# KaiB minibinder: mutations across the interface

The target is circadian clock protein KaiB, from Betaproteobacteria.

Target sequence: MGEHGKFKYRFLLYVTGRTPRSLRACANLRHICEQYLGGEGIAYELSLIDILEHPELAETAHILATPAMIRTAPPPVCRIIGDLSDAAKVLAALGILDSDLPSGPSHKENMP

Starting binder sequence: PDEEDDIKFEENPKNPDKTKDDIRRIAKKIREKAKSGKNGKHVMKFLDILEDYLERNDNDDYYDAILAELNDLLEIIEA

Backbone model:
Amino acid sequence: MGEHGKFKYRFLLYVTGRTPRSLRACANLRHICEQYLGGEGIAYELSLIDILEHPELAETAHILATPAMIRTAPPPVCRIIGDLSDAAKVLAALGILDSDLPSGPSHKENMP
Amino acid sequence: PDEEDDIKFEENPKNPDKTKDDIRRIAKKIREKAKSGKNGKHVMKFLDILEDYLERNDNDDYYDAILAELNDLLEIIEA
């Protein structure tokens, strides 16, 4: 029962064609997922939706500004607009890291 | 102070009606260009959805992002 959800995190990334911002958002999200979820053994799924190919999906998700990421699992749903270039801001908004300063090295400053 | 004619609360054109007009102007240009493109039907559908959103919402939190995205879309359609 507890492992029937095979992915703890599910992300939808909405883009509008192959613009530089869309390509950057895709690369940034893949990097964040690989570094902060995959590296910790946390299962995730990332799906890319190009609204030029699937405009009805943007309507259903109420996405009109892209690039836009929606985390559909775990609840609650979380949305981030932009190219996801600030990994620390993205991680903080998603609640993936509880630290104030996620920068990759394990040598970080935690205030008691 | 030479700011008597300047409106203290009316900052740099944050009028949502003007931003909506800019979005509509760019959307019309995209429709004209996309009409003959291979993405034409999907672009038209997306713009229909966008214009419906603009009618339902007065919140301008996304208007600048929408405008930037439409400018990007126009650029790839013109290329």

Every structure here is computed, and every statement about better or worse binding is inferred from those structures, with nothing measured.

## Helices 2 and 3 and the loop before them

According to the prediction, K45F + I66L makes the binder worse at holding the target, so the starting design stays the reference. K45 is on binder helix 2 and I66 on helix 3. Neither the reference nor the mutant has a pose that can be trusted, so no contact can be assigned to either residue. K45F trades a positive charge for an apolar ring, while I66L only reshapes an apolar side chain. The larger chemical change is at 45, but the pair doesn't show which mutation costs more.

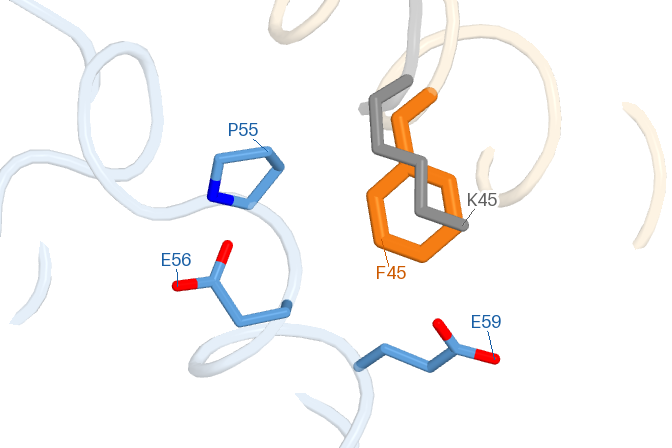
Close-up of K45F, with the old side chain in gray, the new one in orange and the target's P55, E56 and E59 in blue. Dashes in these pictures mark polar contacts in a single prediction; the discussion ignores those that don't recur across predictions.

With N39G + D72R installed, the binder is expected to prove inferior, and the reference is unchanged. N39 is in the loop before helix 2, and D72 is on helix 3. The pose remains unreliable before and after, so the contacts can't explain the loss. N39G removes a polar side chain and probably loosens the loop, since glycine is flexible. D72R reverses a charge, which would turn any attraction at that point into repulsion.

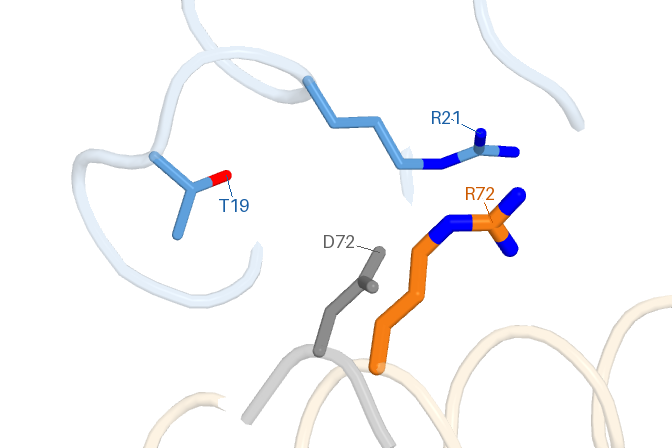
Close-up of D72R beside the target's T19 and R21.

The predicted outcome of F46E + L50M for engagement of the target is a loss, and neither mutation is kept. Both positions are on binder helix 2. F46E puts a negative charge where there was an aromatic ring; L50M swaps one apolar side chain for a more flexible one. An acid is costly to bury, so F46E is the likelier culprit, but that is only an inference: there is still no dependable pose, and the two weren't separated.

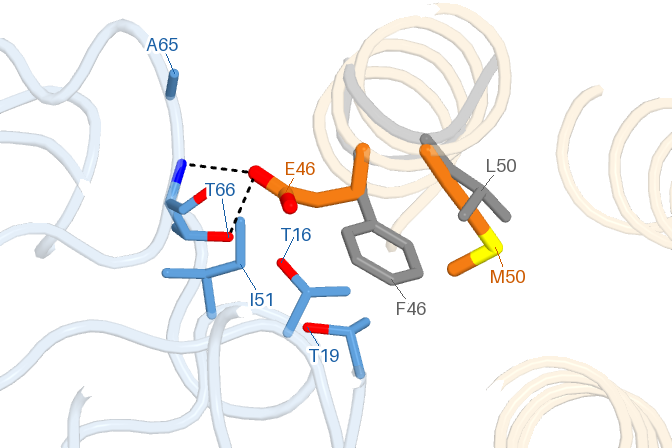
Close-up of F46E and L50M, the old binder laid onto the new pose, with the target's T16, T19, I51, A65 and T66.

Versus the reference, the A65G + I66V mutant is probably the weaker binder, and the reference stands. These neighbours on helix 3 both get smaller. Glycine also tends to destabilize a helix, and valine offers less apolar surface than isoleucine. Either could contribute, but with no settled placement on the target, the contacts can't decide between them.

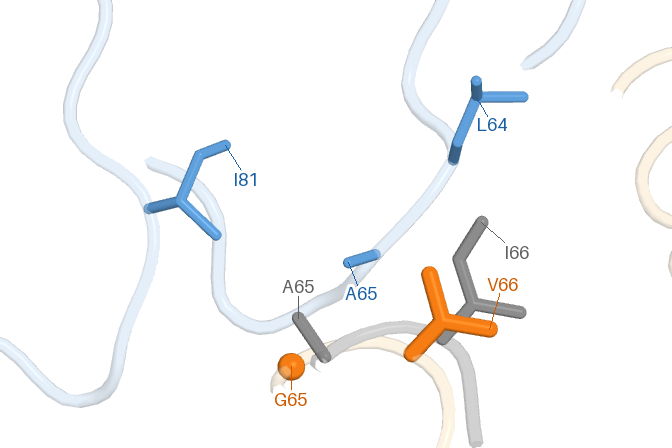
Close-up of I66V and A65G near the target's L64, A65 and I81.

According to the prediction, L73D + I76V makes the binder worse at holding the target; the reference remains as it was. Both residues are further along helix 3. L73D replaces an apolar side chain with a charged one, a far more drastic step than trimming isoleucine to valine. If L73 is buried, the acid would be poorly placed there, but neither binder has a pose firm enough to confirm it.

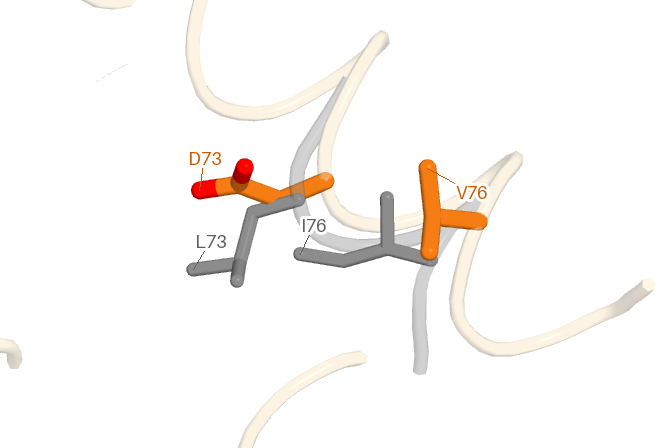
Close-up of I76V and L73D, the old binder laid onto the new pose, with no target residue close enough to be drawn.

With N39S + I49D installed, the binder is expected to prove inferior, and both mutations are dropped. N39S shortens a polar side chain in the loop. I49D, on helix 2, exchanges apolar bulk for a negative charge, which would suit an apolar surface badly. As before, no reliable contacts exist on either side of the comparison, and the loss belongs to the pair.

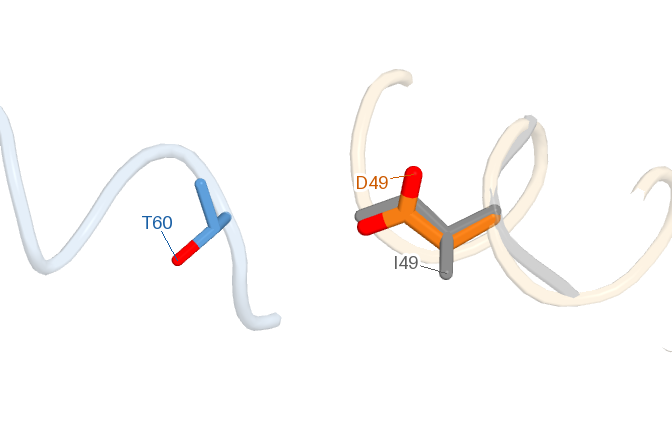
Close-up of I49D, the old binder laid onto the new pose, with the target's T60.

The predicted outcome of D72N + L73Q for engagement of the target is a loss, leaving the reference in place. On helix 3, D72N removes a negative charge while keeping a similar shape, and L73Q makes an apolar side chain polar. Both changes take away something a target could use, a charge in one case and greasy surface in the other. Which matters here can't be read from such uncertain poses.

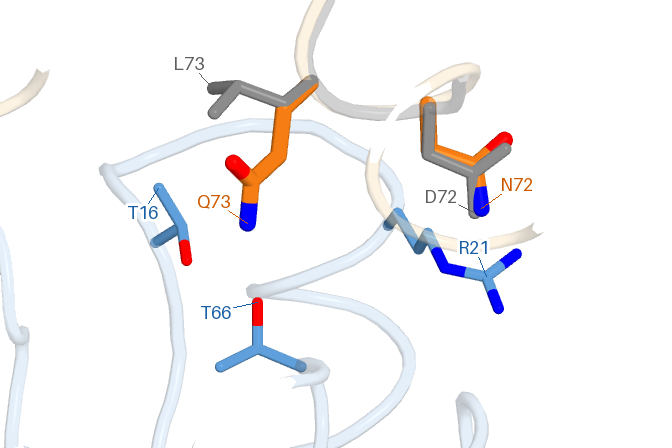
Close-up of D72N and L73Q, the old binder laid onto the new pose, with the target's T16, R21 and T66.

## The middle of helix 2

Versus the reference, the I49F mutant is probably the stronger binder, and I49F is carried forward. The reference had no trustworthy pose; the mutant has one. In it, F49 rests against the target's E59, H62, I63 and L64. Since this mutation was made alone, the gain is its own. Phenylalanine's larger aromatic surface probably covers this mostly apolar patch better than isoleucine does.

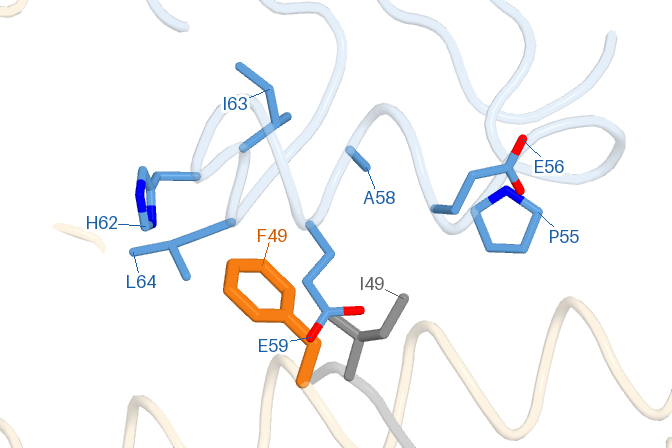
Close-up of I49F with the target's P55, E56, A58, E59, H62, I63 and L64.

According to the prediction, L50F + L73V makes the binder much worse at holding the target, and the reference keeps both leucines. In the reference, L50 on helix 2 sits against the target's L64, while L73 on helix 3 reaches the target's T16 and L52. The mutant loses its reliable pose, so there are no new contacts to compare. The extra bulk at 50 may not fit, but the shorter side chain at 73 could also be to blame.

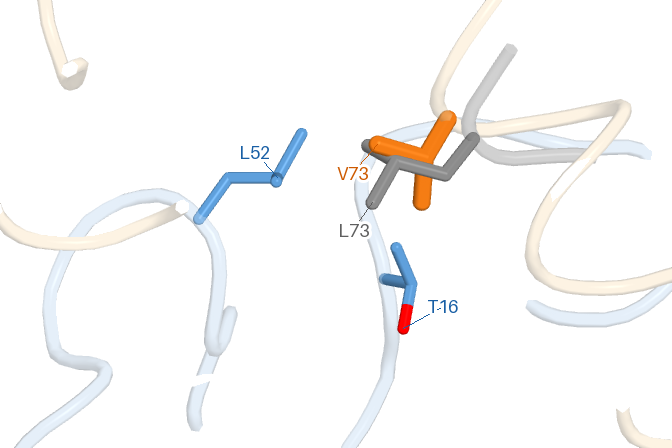
Close-up of L73V with the target's T16 and L52.

## Helix 3 beside the target's loops

With E69T + I76V installed, the binder is expected to prove far superior, and both mutations join the reference. E69 had hydrogen bonds to the target's T16 and T66, including T66's backbone, and lay against A65 and T66. T69 keeps only the bond to T66's backbone and the contact with A65. V76 exchanges the target's T19 for its L52. Nearby, D72 gains contact with the target's T16, while F9 loses I81. Fewer hydrogen bonds don't explain so large a gain, and the pair isn't separated; one possibility is that threonine avoids the cost of burying glutamate's charge.

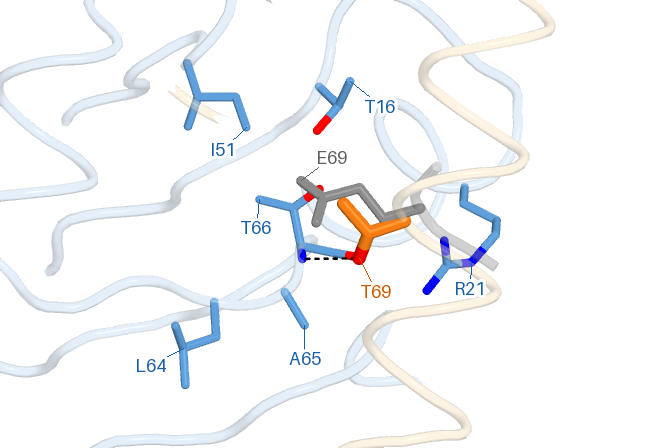
Close-up of E69T with the target's T16, R21, I51, L64, A65 and T66.

## Both helices against the target's 51–66 stretch

The predicted outcome of K45N + L73Q for engagement of the target is a heavy loss, so neither is retained. In the reference, K45 forms a salt bridge with the target's E59 and lies along P55 and E56. N45 has only a marginal contact with P55. Q73 keeps L73's contact with the target's T16 but loses L52. F46 gains the target's L64, evidently not enough to compensate. The likely reason is the loss of a positive charge beside acidic residues, with lost apolar contact at 73 a possible second cause.

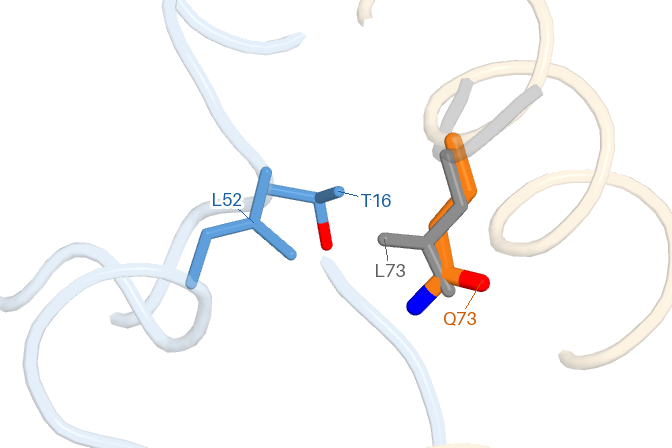
Close-up of L73Q with the target's T16 and L52.

Versus the reference, the F46M + F49V mutant is probably the weaker binder, and both phenylalanines stay. F46 touches the target's I51 and A58; M46 keeps only I51. F49 covers the target's E59, H62, I63 and L64, whereas V49 has just a slight contact with L64. The whole pose shifts, and H42 and K45 lose contacts with the target too. Two aromatic rings have given way to side chains with less to cover the surface, which plausibly accounts for the loss.

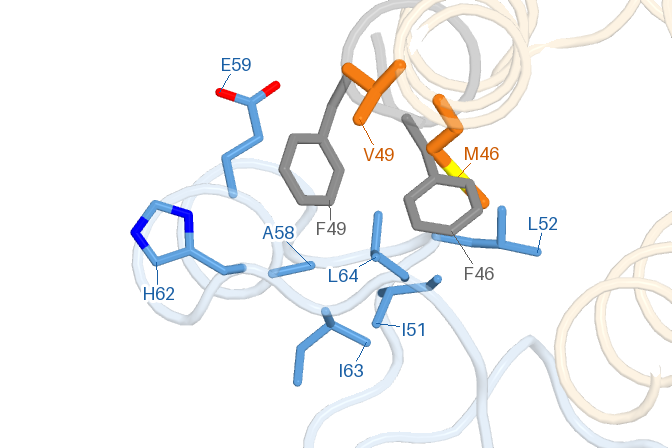
Close-up of F49V and F46M with the target's I51, L52, A58, E59, H62, I63 and L64.

According to the prediction, F46M + Y62R makes the binder much worse at holding the target; the reference is unchanged. M46 again gives up the target's A58 and keeps I51. On helix 3, Y62 spans the target's L64 and I81, but R62 reaches only I81. H42 also loses its hydrogen bond to L52's backbone and its contacts with L52 and E53. A charged arginine is probably a poor substitute for an aromatic ring beside leucine and isoleucine, though F46M shares in the result.

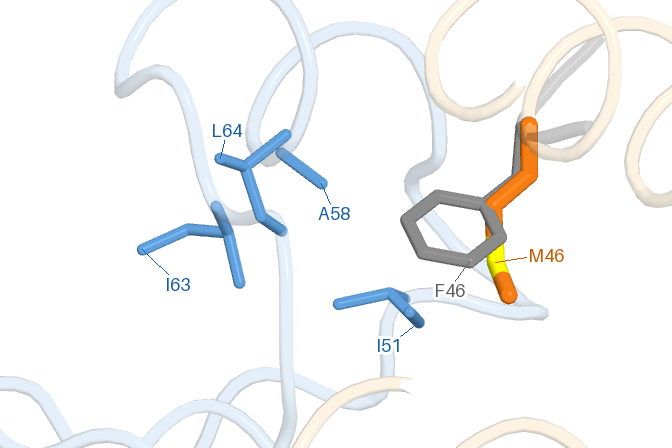
Close-up of F46M with the target's I51, A58, I63 and L64.

With I66L installed, the binder is expected to prove inferior, and I66 is kept. This time the mutation stands alone. I66 touches the target's L64; L66 touches L64 and also A65, yet L50 on helix 2 loses its own contact with L64. The two side chains are equally apolar and equal in size, so the difference is probably one of shape, with leucine disturbing its neighbour.

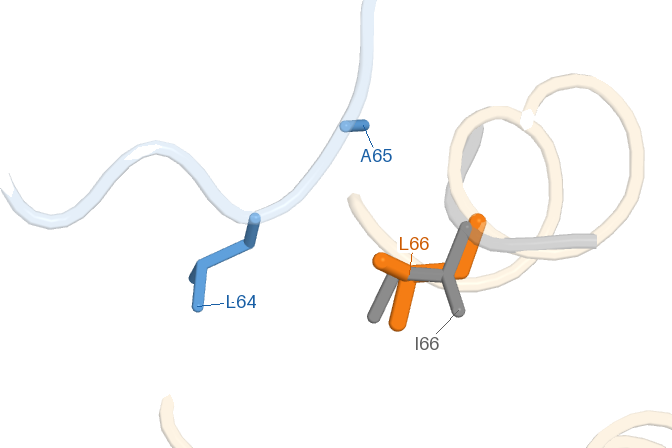
Close-up of I66L with the target's L64 and A65.

The predicted outcome of F49H for engagement of the target is a loss, and F49 remains in the reference. Another single mutation, it cuts the contacts at 49 from the target's E59, H62, I63 and L64 to E59 alone. H42 and K45 lose contacts as well. The binder's first loop gains some, with backbone hydrogen bonds from D6 and K8 to the target's R79, but the prediction still falls. Histidine is aromatic but more polar, which probably suits I63 and L64 less well.

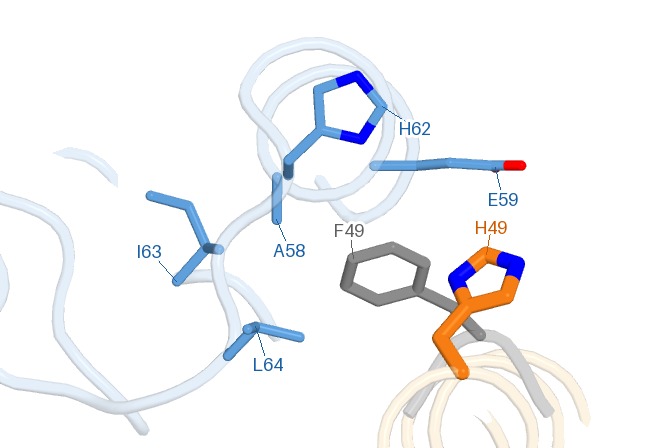
Close-up of F49H with the target's A58, E59, H62, I63 and L64.

Versus the reference, the H42K + L73V mutant is probably the stronger binder, and both mutations are carried forward. H42 has a hydrogen bond to the backbone of the target's L52 and lies against L52, E53 and P55. K42 keeps those three neighbours, bonds to E53's backbone instead, and adds a salt bridge with E53. V73 holds the same contacts as L73, with the target's T16 and L52. The new charge pairing is the likeliest source of the gain, though the two mutations weren't tested apart.

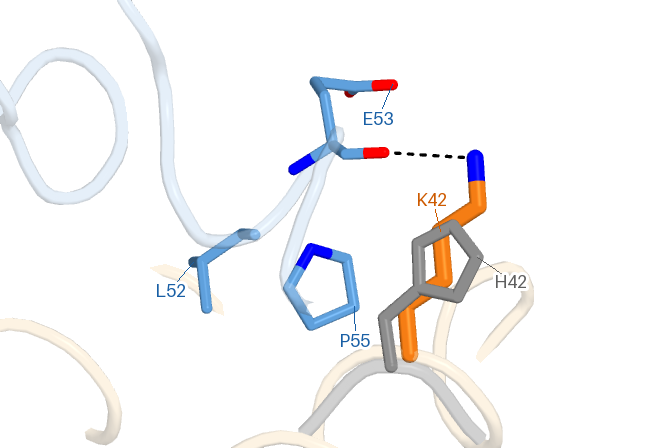
Close-up of H42K with the target's L52, E53 and P55.

According to the prediction, F46W + A65D makes the binder better at holding the target, and both mutations enter the reference. W46 keeps F46's contacts with the target's I51 and A58, and adds E59 and a hydrogen bond to I63's backbone. D65 lies against the target's I81, where A65 had only marginal contact. K42 loses its contacts with E53, while N39 gains a hydrogen bond to L52's backbone and I7 gains I80. Tryptophan's larger, partly polar ring system plausibly helps; why an acid is tolerated near I81 isn't clear from the contacts.

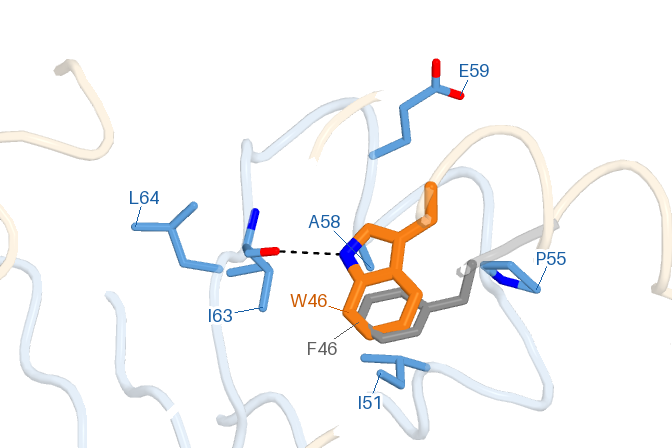
Close-up of F46W with the target's I51, P55, A58, E59, I63 and L64.

## The complete interface

This last mutant is the best design overall, predicted to be far better than the start. It carries H42K, F46W, I49F, A65D, E69T, L73V and I76V.

Final binder sequence: PDEEDDIKFEENPKNPDKTKDDIRRIAKKIREKAKSGKNGKKVMKWLDFLEDYLERNDNDDYYDDILATLNDVLEVIEA

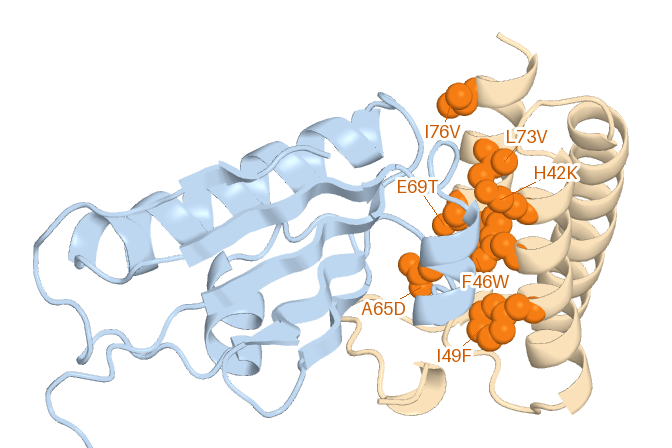
The whole final complex, target in pale blue and binder in pale orange, with the side chains that differ from the start as orange spheres.

## What this target wants from a binder

The predictions favor a broad apolar face on helix 2. Position 49 has the clearest evidence: phenylalanine beats isoleucine and histidine in single swaps, and valine and aspartate also lose, though in pairs. Position 46 seems to want a large aromatic ring, with tryptophan in the best design and methionine or glutamate only in losing pairs. Leucine at 50 is the safe choice, since both alternatives came in losing pairs.

Around that face, the target's E53, E56 and E59 favor positive charge. Lysine suits 42 and 45; in the final model, K42 pairs with E56. Losing the charge at 45 accompanies losses both times, never in isolation.

On helix 3, isoleucine at 66 is favored over leucine by a single swap, and tyrosine at 62 looks better than arginine. Position 73 should stay apolar: aspartate and glutamine appear only in losing pairs, while valine has both lost and won, depending on its partner and background. Valine at 76 has a similarly mixed history. Aspartate at 72 forms a salt bridge with the target's R21 in the final model, which argues against neutral or positive replacements. Threonine at 69 and aspartate at 65 belong to winning pairs, so their own shares are unknown.

In the loop, N39 is worth keeping for its hydrogen bond to L52's backbone. What to avoid, on these predictions, is charge in the apolar centre, shrinking the aromatic side chains, and removing lysines that face the target's acids.